The target is a putative bacterial pterin-4-alpha-carbinolamine dehydratase, possibly a single domain of the full protein. Its site is a mostly hydrophobic helical surface, bordered by acidic residues, a strand and the end of the chain. The binder is a 115-residue nanobody. All structures and binding outcomes here come from computational prediction, and none is measured in an assay.

Target sequence: MEKLRKEEAQDLIKRLKNWKLQDEQISAQWQFTDFTEAMVFINKVAILAERHGHHPEIFNVYNRVRLTLTTHDAGGLTQKDFDLAMAIDELLS

Starting nanobody: QLQLVESGGGLVQAGGSMRLSCAASRNVNLFSVGWHRQAPGKQRELVAKIVLDVPIYADSVKGRFTISRDNTKNTVYLQMNSLKVEDTAVYYCAASKPGSPRLYWGQGTQVTVSS

Here is the predicted structure of the unmutated complex.
Amino acid sequence: MEKLRKEEAQDLIKRLKNWKLQDEQISAQWQFTDFTEAMVFINKVAILAERHGHHPEIFNVYNRVRLTLTTHDAGGLTQKDFDLAMAIDELLS
Amino acid sequence: QLQLVESGGGLVQAGGSMRLSCAASRNVNLFSVGWHRQAPGKQRELVAKIVLDVPIYADSVKGRFTISRDNTKNTVYLQMNSLKVEDTAVYYCAASKPGSPRLYWGQGTQVTVSS
Repeated sequence: MEKLRKEEAQDLIKRLKNWKLQDEQISAQWQFTDFTEAMVFINKVAILAERHGHHPEIFNVYNRVRLTLTTHDAGGLTQKDFDLAMAIDELLS
Repeated sequence: QLQLVESGGGLVQAGGSMRLSCAASRNVNLFSVGWHRQAPGKQRELVAKIVLDVPIYADSVKGRFTISRDNTKNTVYLQMNSLKVEDTAVYYCAASKPGSPRLYWGQGTQVTVSS
């Protein structure tokens, strides 16, 4: 999977709902009503990640979750990052 | 923006069954939706909720209560079986948009369990 050009990544980010592009990464943050709701979301994300063969950095404190995607082997963003981000957005749409 | 209206409460004898309904004014299929209750002189407590299709129950009602929803009617149900006097409370429907901490509340319905 080849690293996307900056223009390609900027176009793809427009198709996402809650993600920001910075420093060769995309990230998004959500806040839930409590810890249990955050953990259910995280586990749903884990299932998607395994299906895609691509995994986010997951940060969680109580009801807050931040996900960060990049492709380490490519040294930046690839289509895999955006495919998974799109699938994650659909969990909550 | 979102209105929740509970129904189905009333008087029931201990050991009996009752089904509560919560009608939402709009589609809530992706919302966290559930039930809380408040007995006289006590704090409001979670009874059951559905989070991304995962049902979650308070220990005090697990095995006796079942939460469900009908996606076509924008309605959430609480089936209450093997009712006990300590289940007596005002039951409130609550909902939150996915990924948001804000709760919307109904006005509540009284459930009274007599011995």

Numbering runs sequentially along each chain and follows no antibody scheme. Each trial makes a replacement in the reference, meaning the best design so far, and is compared with it.

## Trial 1: position 51, CDR2

What p.Val51Ala is predicted to do, basically, is reduce binding. The binder's Val51 rests against target Glu37 and Val40, and with alanine the model finds no reliable placement for the nanobody. Removing two methyl groups plausibly leaves a gap against the helix. Valine stays.

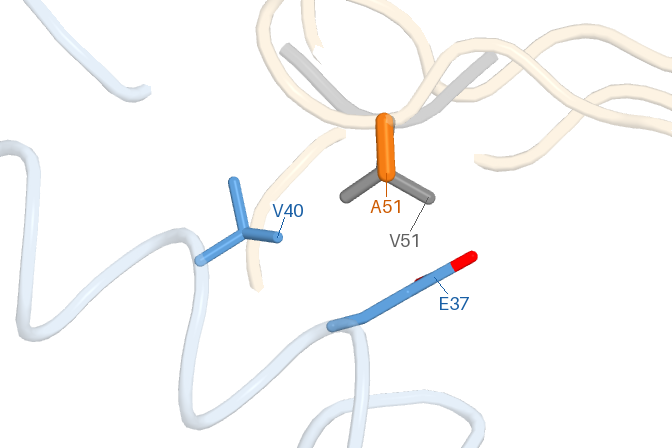
Close-up of p.Val51Ala, with the old side chain in gray, the new one in orange, and target Glu37 and Val40 in blue. Throughout, dashed lines are the polar contacts of just the one model drawn; the description keeps to bonds found in a majority of the models.

## Trial 2: position 96, CDR3

Per the model, p.Ser96Ala probably does not alter affinity for the target. Serine only grazes target Thr33 and Glu37, and alanine still brushes Thr33. The hydroxyl appears to contribute little in this design, and the replacement is not kept.

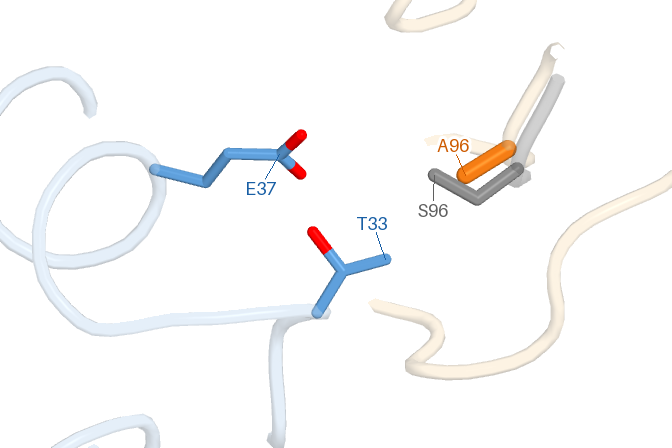
The p.Ser96Ala replacement beside target Thr33 and Glu37.

## Trial 3: position 103, CDR3

The replacement p.Leu103Lys is expected to impair binding severely. Leucine lies against target Thr33, whereas the lysine variant yields no trustworthy complex. A charged amine is costly to withdraw from water, which may make lysine a poor substitute at this nonpolar contact. Leucine stays.

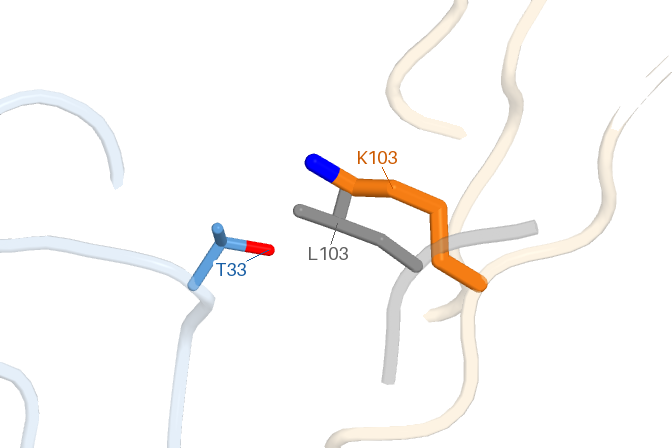
The p.Leu103Lys replacement beside target Thr33.

## Trial 4: position 99, CDR3

The computed verdict on p.Gly99Leu is strongly detrimental. Glycine makes only glancing contact with target Trp30, Gln31 and Phe32, yet with leucine the binding mode becomes uncertain. The next binder residue, Ser100, forms a backbone-to-backbone hydrogen bond with target Gln31. Glycine's small size or backbone freedom may allow that close approach. The reference is unchanged.

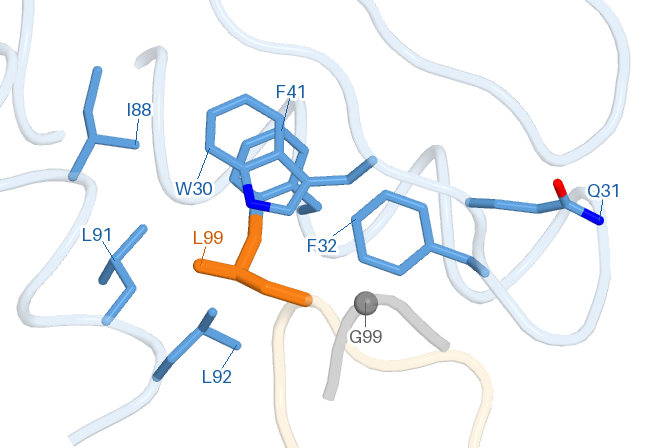
View of p.Gly99Leu with target Trp30, Gln31, Phe32, Phe41, Ile88, Leu91 and Leu92.

## Trial 5: position 99, CDR3

The model suggests that p.Gly99Phe leaves affinity lower than before. Glycine's light contact with target Trp30, Gln31 and Phe32 gives way to a complex that cannot be placed with confidence. Although two of those residues are aromatic, the loop seems unable to accommodate a ring beside them. Glycine stays.

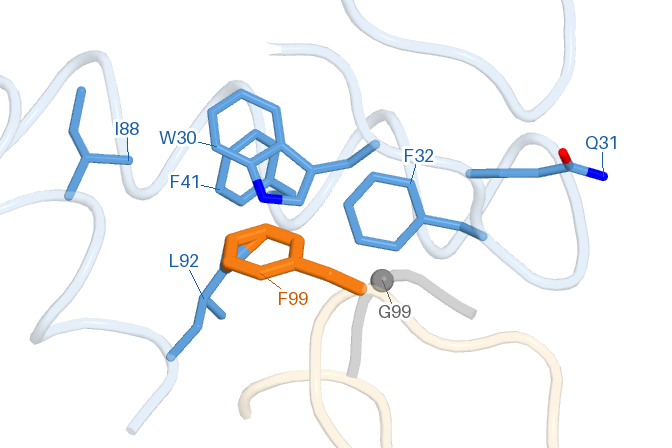
View of p.Gly99Phe with target Trp30, Gln31, Phe32, Phe41, Ile88 and Leu92.

## Trial 6: position 101, CDR3

What p.Pro101Met does in the prediction is leave binding about as it was. Proline and methionine both lean on target Gln31, so this contact apparently does not require the proline ring. The reference keeps proline.

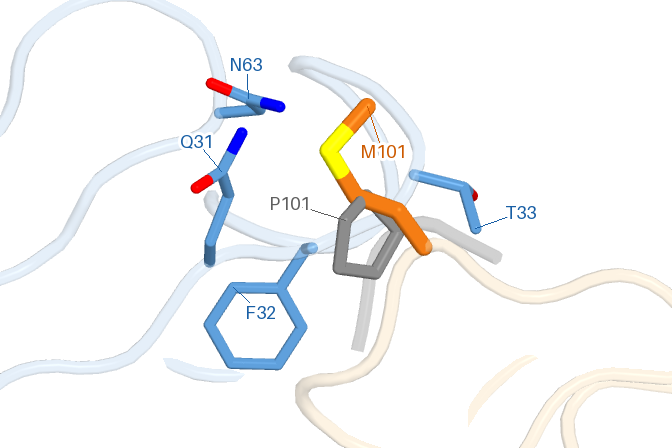
The p.Pro101Met replacement near target Gln31, Phe32, Thr33 and Asn63.

## Trial 7: position 52, CDR2

Per the model, p.Leu52His probably makes little difference to affinity. Leucine sits against target Val40, Phe41 and Lys44, with a backbone hydrogen bond to Lys44. Histidine still touches Val40 and Lys44 but loses that bond and the Phe41 contact. Elsewhere, binder Ser96 gains a hydrogen bond to target Glu37, so losses and gains may roughly cancel. Histidine is not adopted.

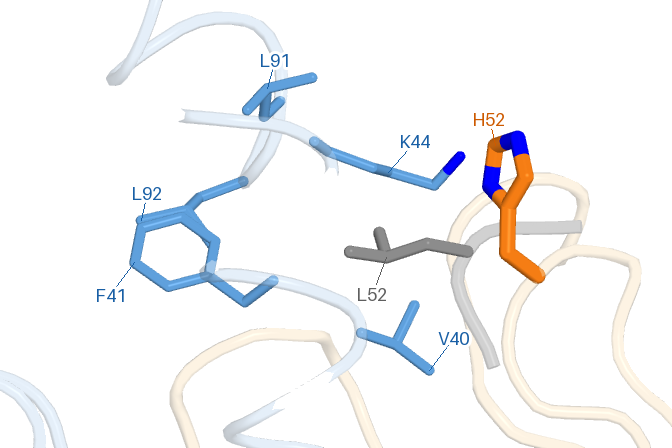
The p.Leu52His replacement among target Val40, Phe41, Lys44, Leu91 and Leu92.

## Trial 8: position 101, CDR3

As modelled, p.Pro101Leu probably impairs binding. Proline contacts target Gln31, while the leucine variant has no dependable bound arrangement. Since methionine is tolerated, losing the ring is not a sufficient explanation. Branched leucine may fit less easily than a flexible, unbranched chain. Proline stays.

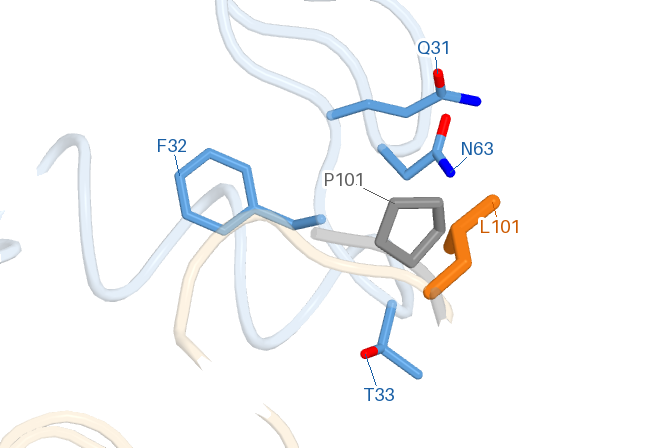
The p.Pro101Leu replacement near target Gln31, Phe32, Thr33 and Asn63.

## Trial 9: position 30, CDR1

For p.Leu30His, the predicted verdict is beneficial. Leucine simply rests on Ser93, the target's last residue. Histidine keeps that contact and adds a hydrogen bond to the Ser93 backbone, suggesting that a polar ring suits this chain end. The variant becomes the reference.

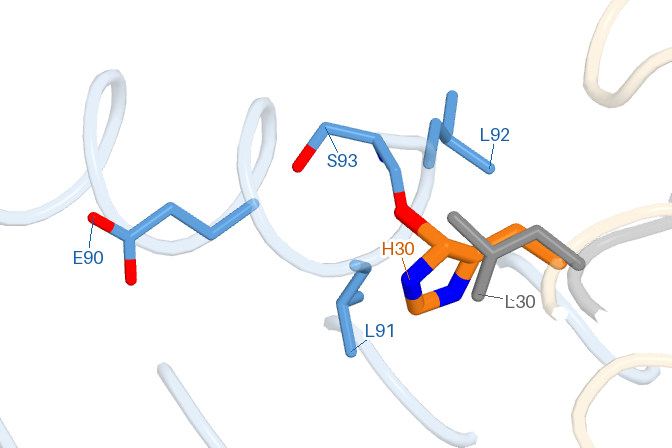
View of p.Leu30His with target Glu90, Leu91, Leu92 and Ser93.

## Trial 10: position 32, CDR1

The model suggests that p.Ser32Lys leaves affinity far lower than before. Serine hydrogen-bonds to target Glu37. Lysine could in principle pair with that acid, but no credible complex emerges. It may be too long for the space, or crowd binder Lys49, which already engages Glu37. Serine stays.

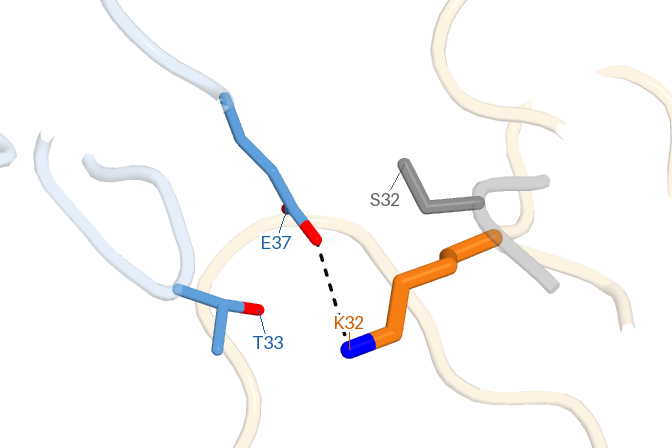
The p.Ser32Lys replacement beside target Thr33 and Glu37.

## Trial 11: position 99, CDR3

What p.Gly99Leu is predicted to do, now with His30 in the binder, is sharply reduce binding. Glycine skims target Trp30, Gln31 and Phe32, and leucine again leaves the nanobody's position unresolved. The change in CDR1 does not seem to relieve the constraint on CDR3, and the reference stands.

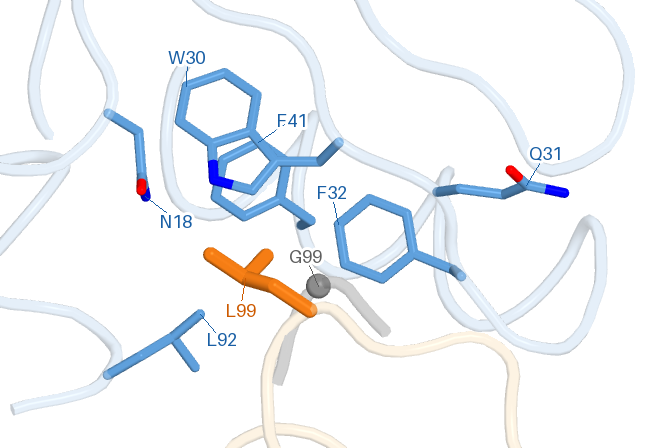
View of p.Gly99Leu with target Asn18, Trp30, Gln31, Phe32, Phe41 and Leu92.

## Trial 12: position 49, CDR2

Per the model, p.Lys49Asp probably lowers affinity greatly. Lysine forms salt bridges with target Asp34 and Glu37 and also lies along Glu37. The aspartate variant has no reliable pose. A short, negative side chain cannot make those bridges and is likely repelled by both acids. Lysine stays.

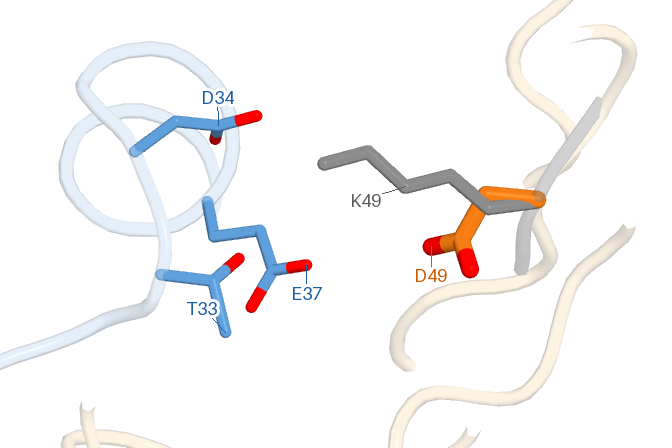
The p.Lys49Asp variant laid onto the earlier design's pose, with target Thr33, Asp34 and Glu37.

## Trial 13: position 99, CDR3

The replacement p.Gly99Ile is expected to impair binding heavily. Where glycine lightly meets target Trp30, Gln31 and Phe32, isoleucine gives no well-defined interface. It adds bulk and branches right next to the backbone, so either crowding or lost flexibility could be responsible. Glycine stays.

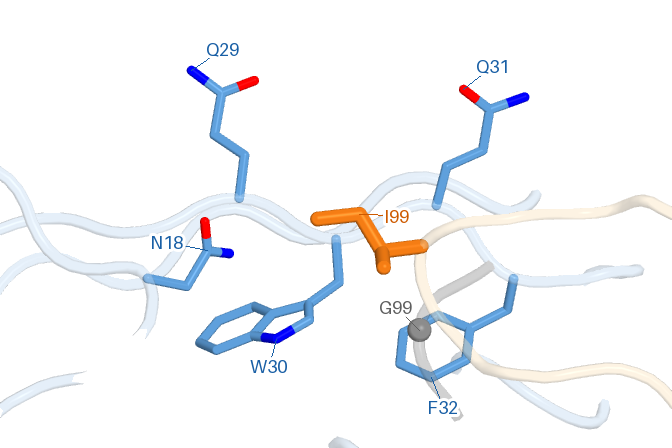
View of p.Gly99Ile with target Asn18, Gln29, Trp30, Gln31 and Phe32.

## Trial 14: position 30, CDR1

The computed verdict on p.His30Val is essentially inconsequential. Valine keeps the contact with target Ser93 but loses histidine's hydrogen bond to its backbone. That bond alone is therefore a doubtful explanation for trial 9, and the contacts do not show why valine matches histidine. His30 remains in the reference.

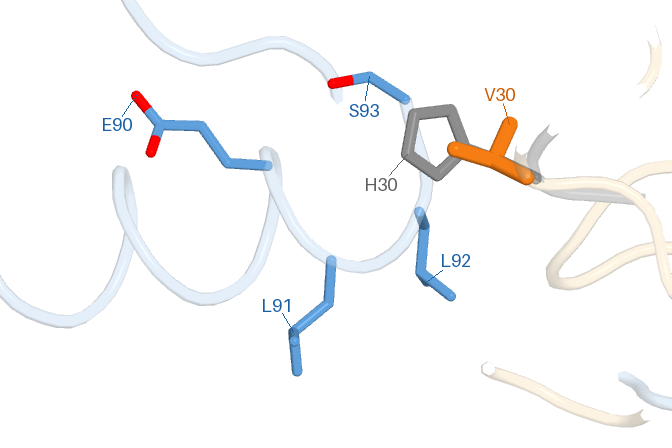
View of p.His30Val with target Glu90, Leu91, Leu92 and Ser93.

## Trial 15: position 52, CDR2

The model suggests that p.Leu52Trp leaves affinity much higher than before. Tryptophan retains leucine's contacts with target Val40, Phe41 and Lys44 and reaches further, to Leu91 and Leu92. The backbone hydrogen bond to Lys44 is gone, and a bond to the backbone of target Leu91 appears. The broad indole plausibly covers this hydrophobic patch more fully than leucine or histidine can, while also offering an NH donor.

Other contacts shift too and may contribute. Binder Asp53 gains a salt bridge with target Lys44. Binder His30 gains a hydrogen bond to the target's Leu91 backbone and no longer presses against Ser93, though it still hydrogen-bonds there. The variant becomes the reference.

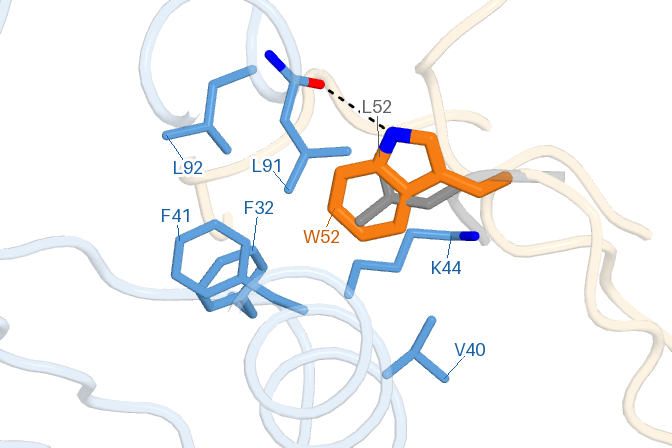
The p.Leu52Trp replacement among target Phe32, Val40, Phe41, Lys44, Leu91 and Leu92.

## Trial 16: position 99, CDR3

What p.Gly99Phe is predicted to do to this reference is reduce binding drastically. Glycine now grazes target Leu92 as well as Trp30, Gln31 and Phe32, and with phenylalanine the model again cannot settle on a complex. The wider contact made by binder Trp52 apparently cannot compensate. Glycine stays.

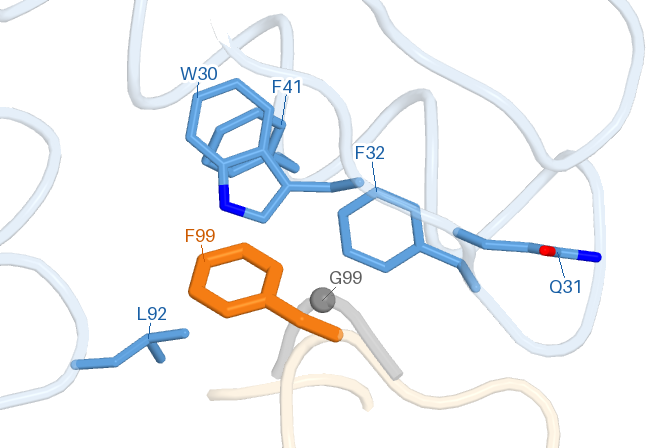
View of p.Gly99Phe with target Trp30, Gln31, Phe32, Phe41 and Leu92.

## Final design

The best design is p.Leu30His/p.Leu52Trp. It is predicted to bind far better than the starting nanobody, and its interface is modelled with confidence.

Final sequence: QLQLVESGGGLVQAGGSMRLSCAASRNVNHFSVGWHRQAPGKQRELVAKIVWDVPIYADSVKGRFTISRDNTKNTVYLQMNSLKVEDTAVYYCAASKPGSPRLYWGQGTQVTVSS

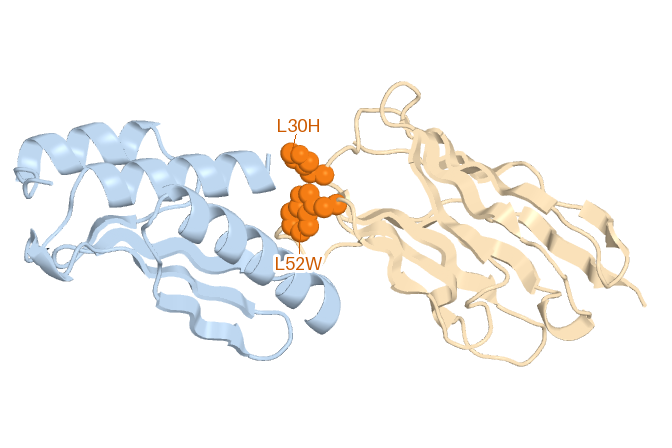
The whole final complex, with the target in pale blue, the binder in pale orange, and the side chains from p.Leu30His/p.Leu52Trp as orange spheres.

## What the predictions favor

The predictions favor a hydrophobic CDR2 flanked by complementary charges. Tryptophan at binder position 52 spans target Val40, Phe41, Lys44, Leu91 and Leu92, with binder Val51 filling in beside it. Binder Lys49 and the small hydroxyl side chain of Ser32 meet the target's acidic edge, while binder Asp53 pairs with target Lys44. At binder position 30, histidine is preferred to leucine, and valine does about as well as histidine in the one background tested.

In CDR3, they favor glycine at 99, next to the backbone bond between binder Ser100 and target Gln31, along with proline or methionine at 101 and leucine at 103. Position 96 accepts serine or alanine. Binder Val54, Ile56 and Pro98 add nonpolar contacts whose importance is untested.

They disfavor bulky side chains at binder position 99, even though glycine makes so little contact there. They also argue against an acid at 49, lysine at 32 or 103, leucine at 101, and trimming position 51 to alanine.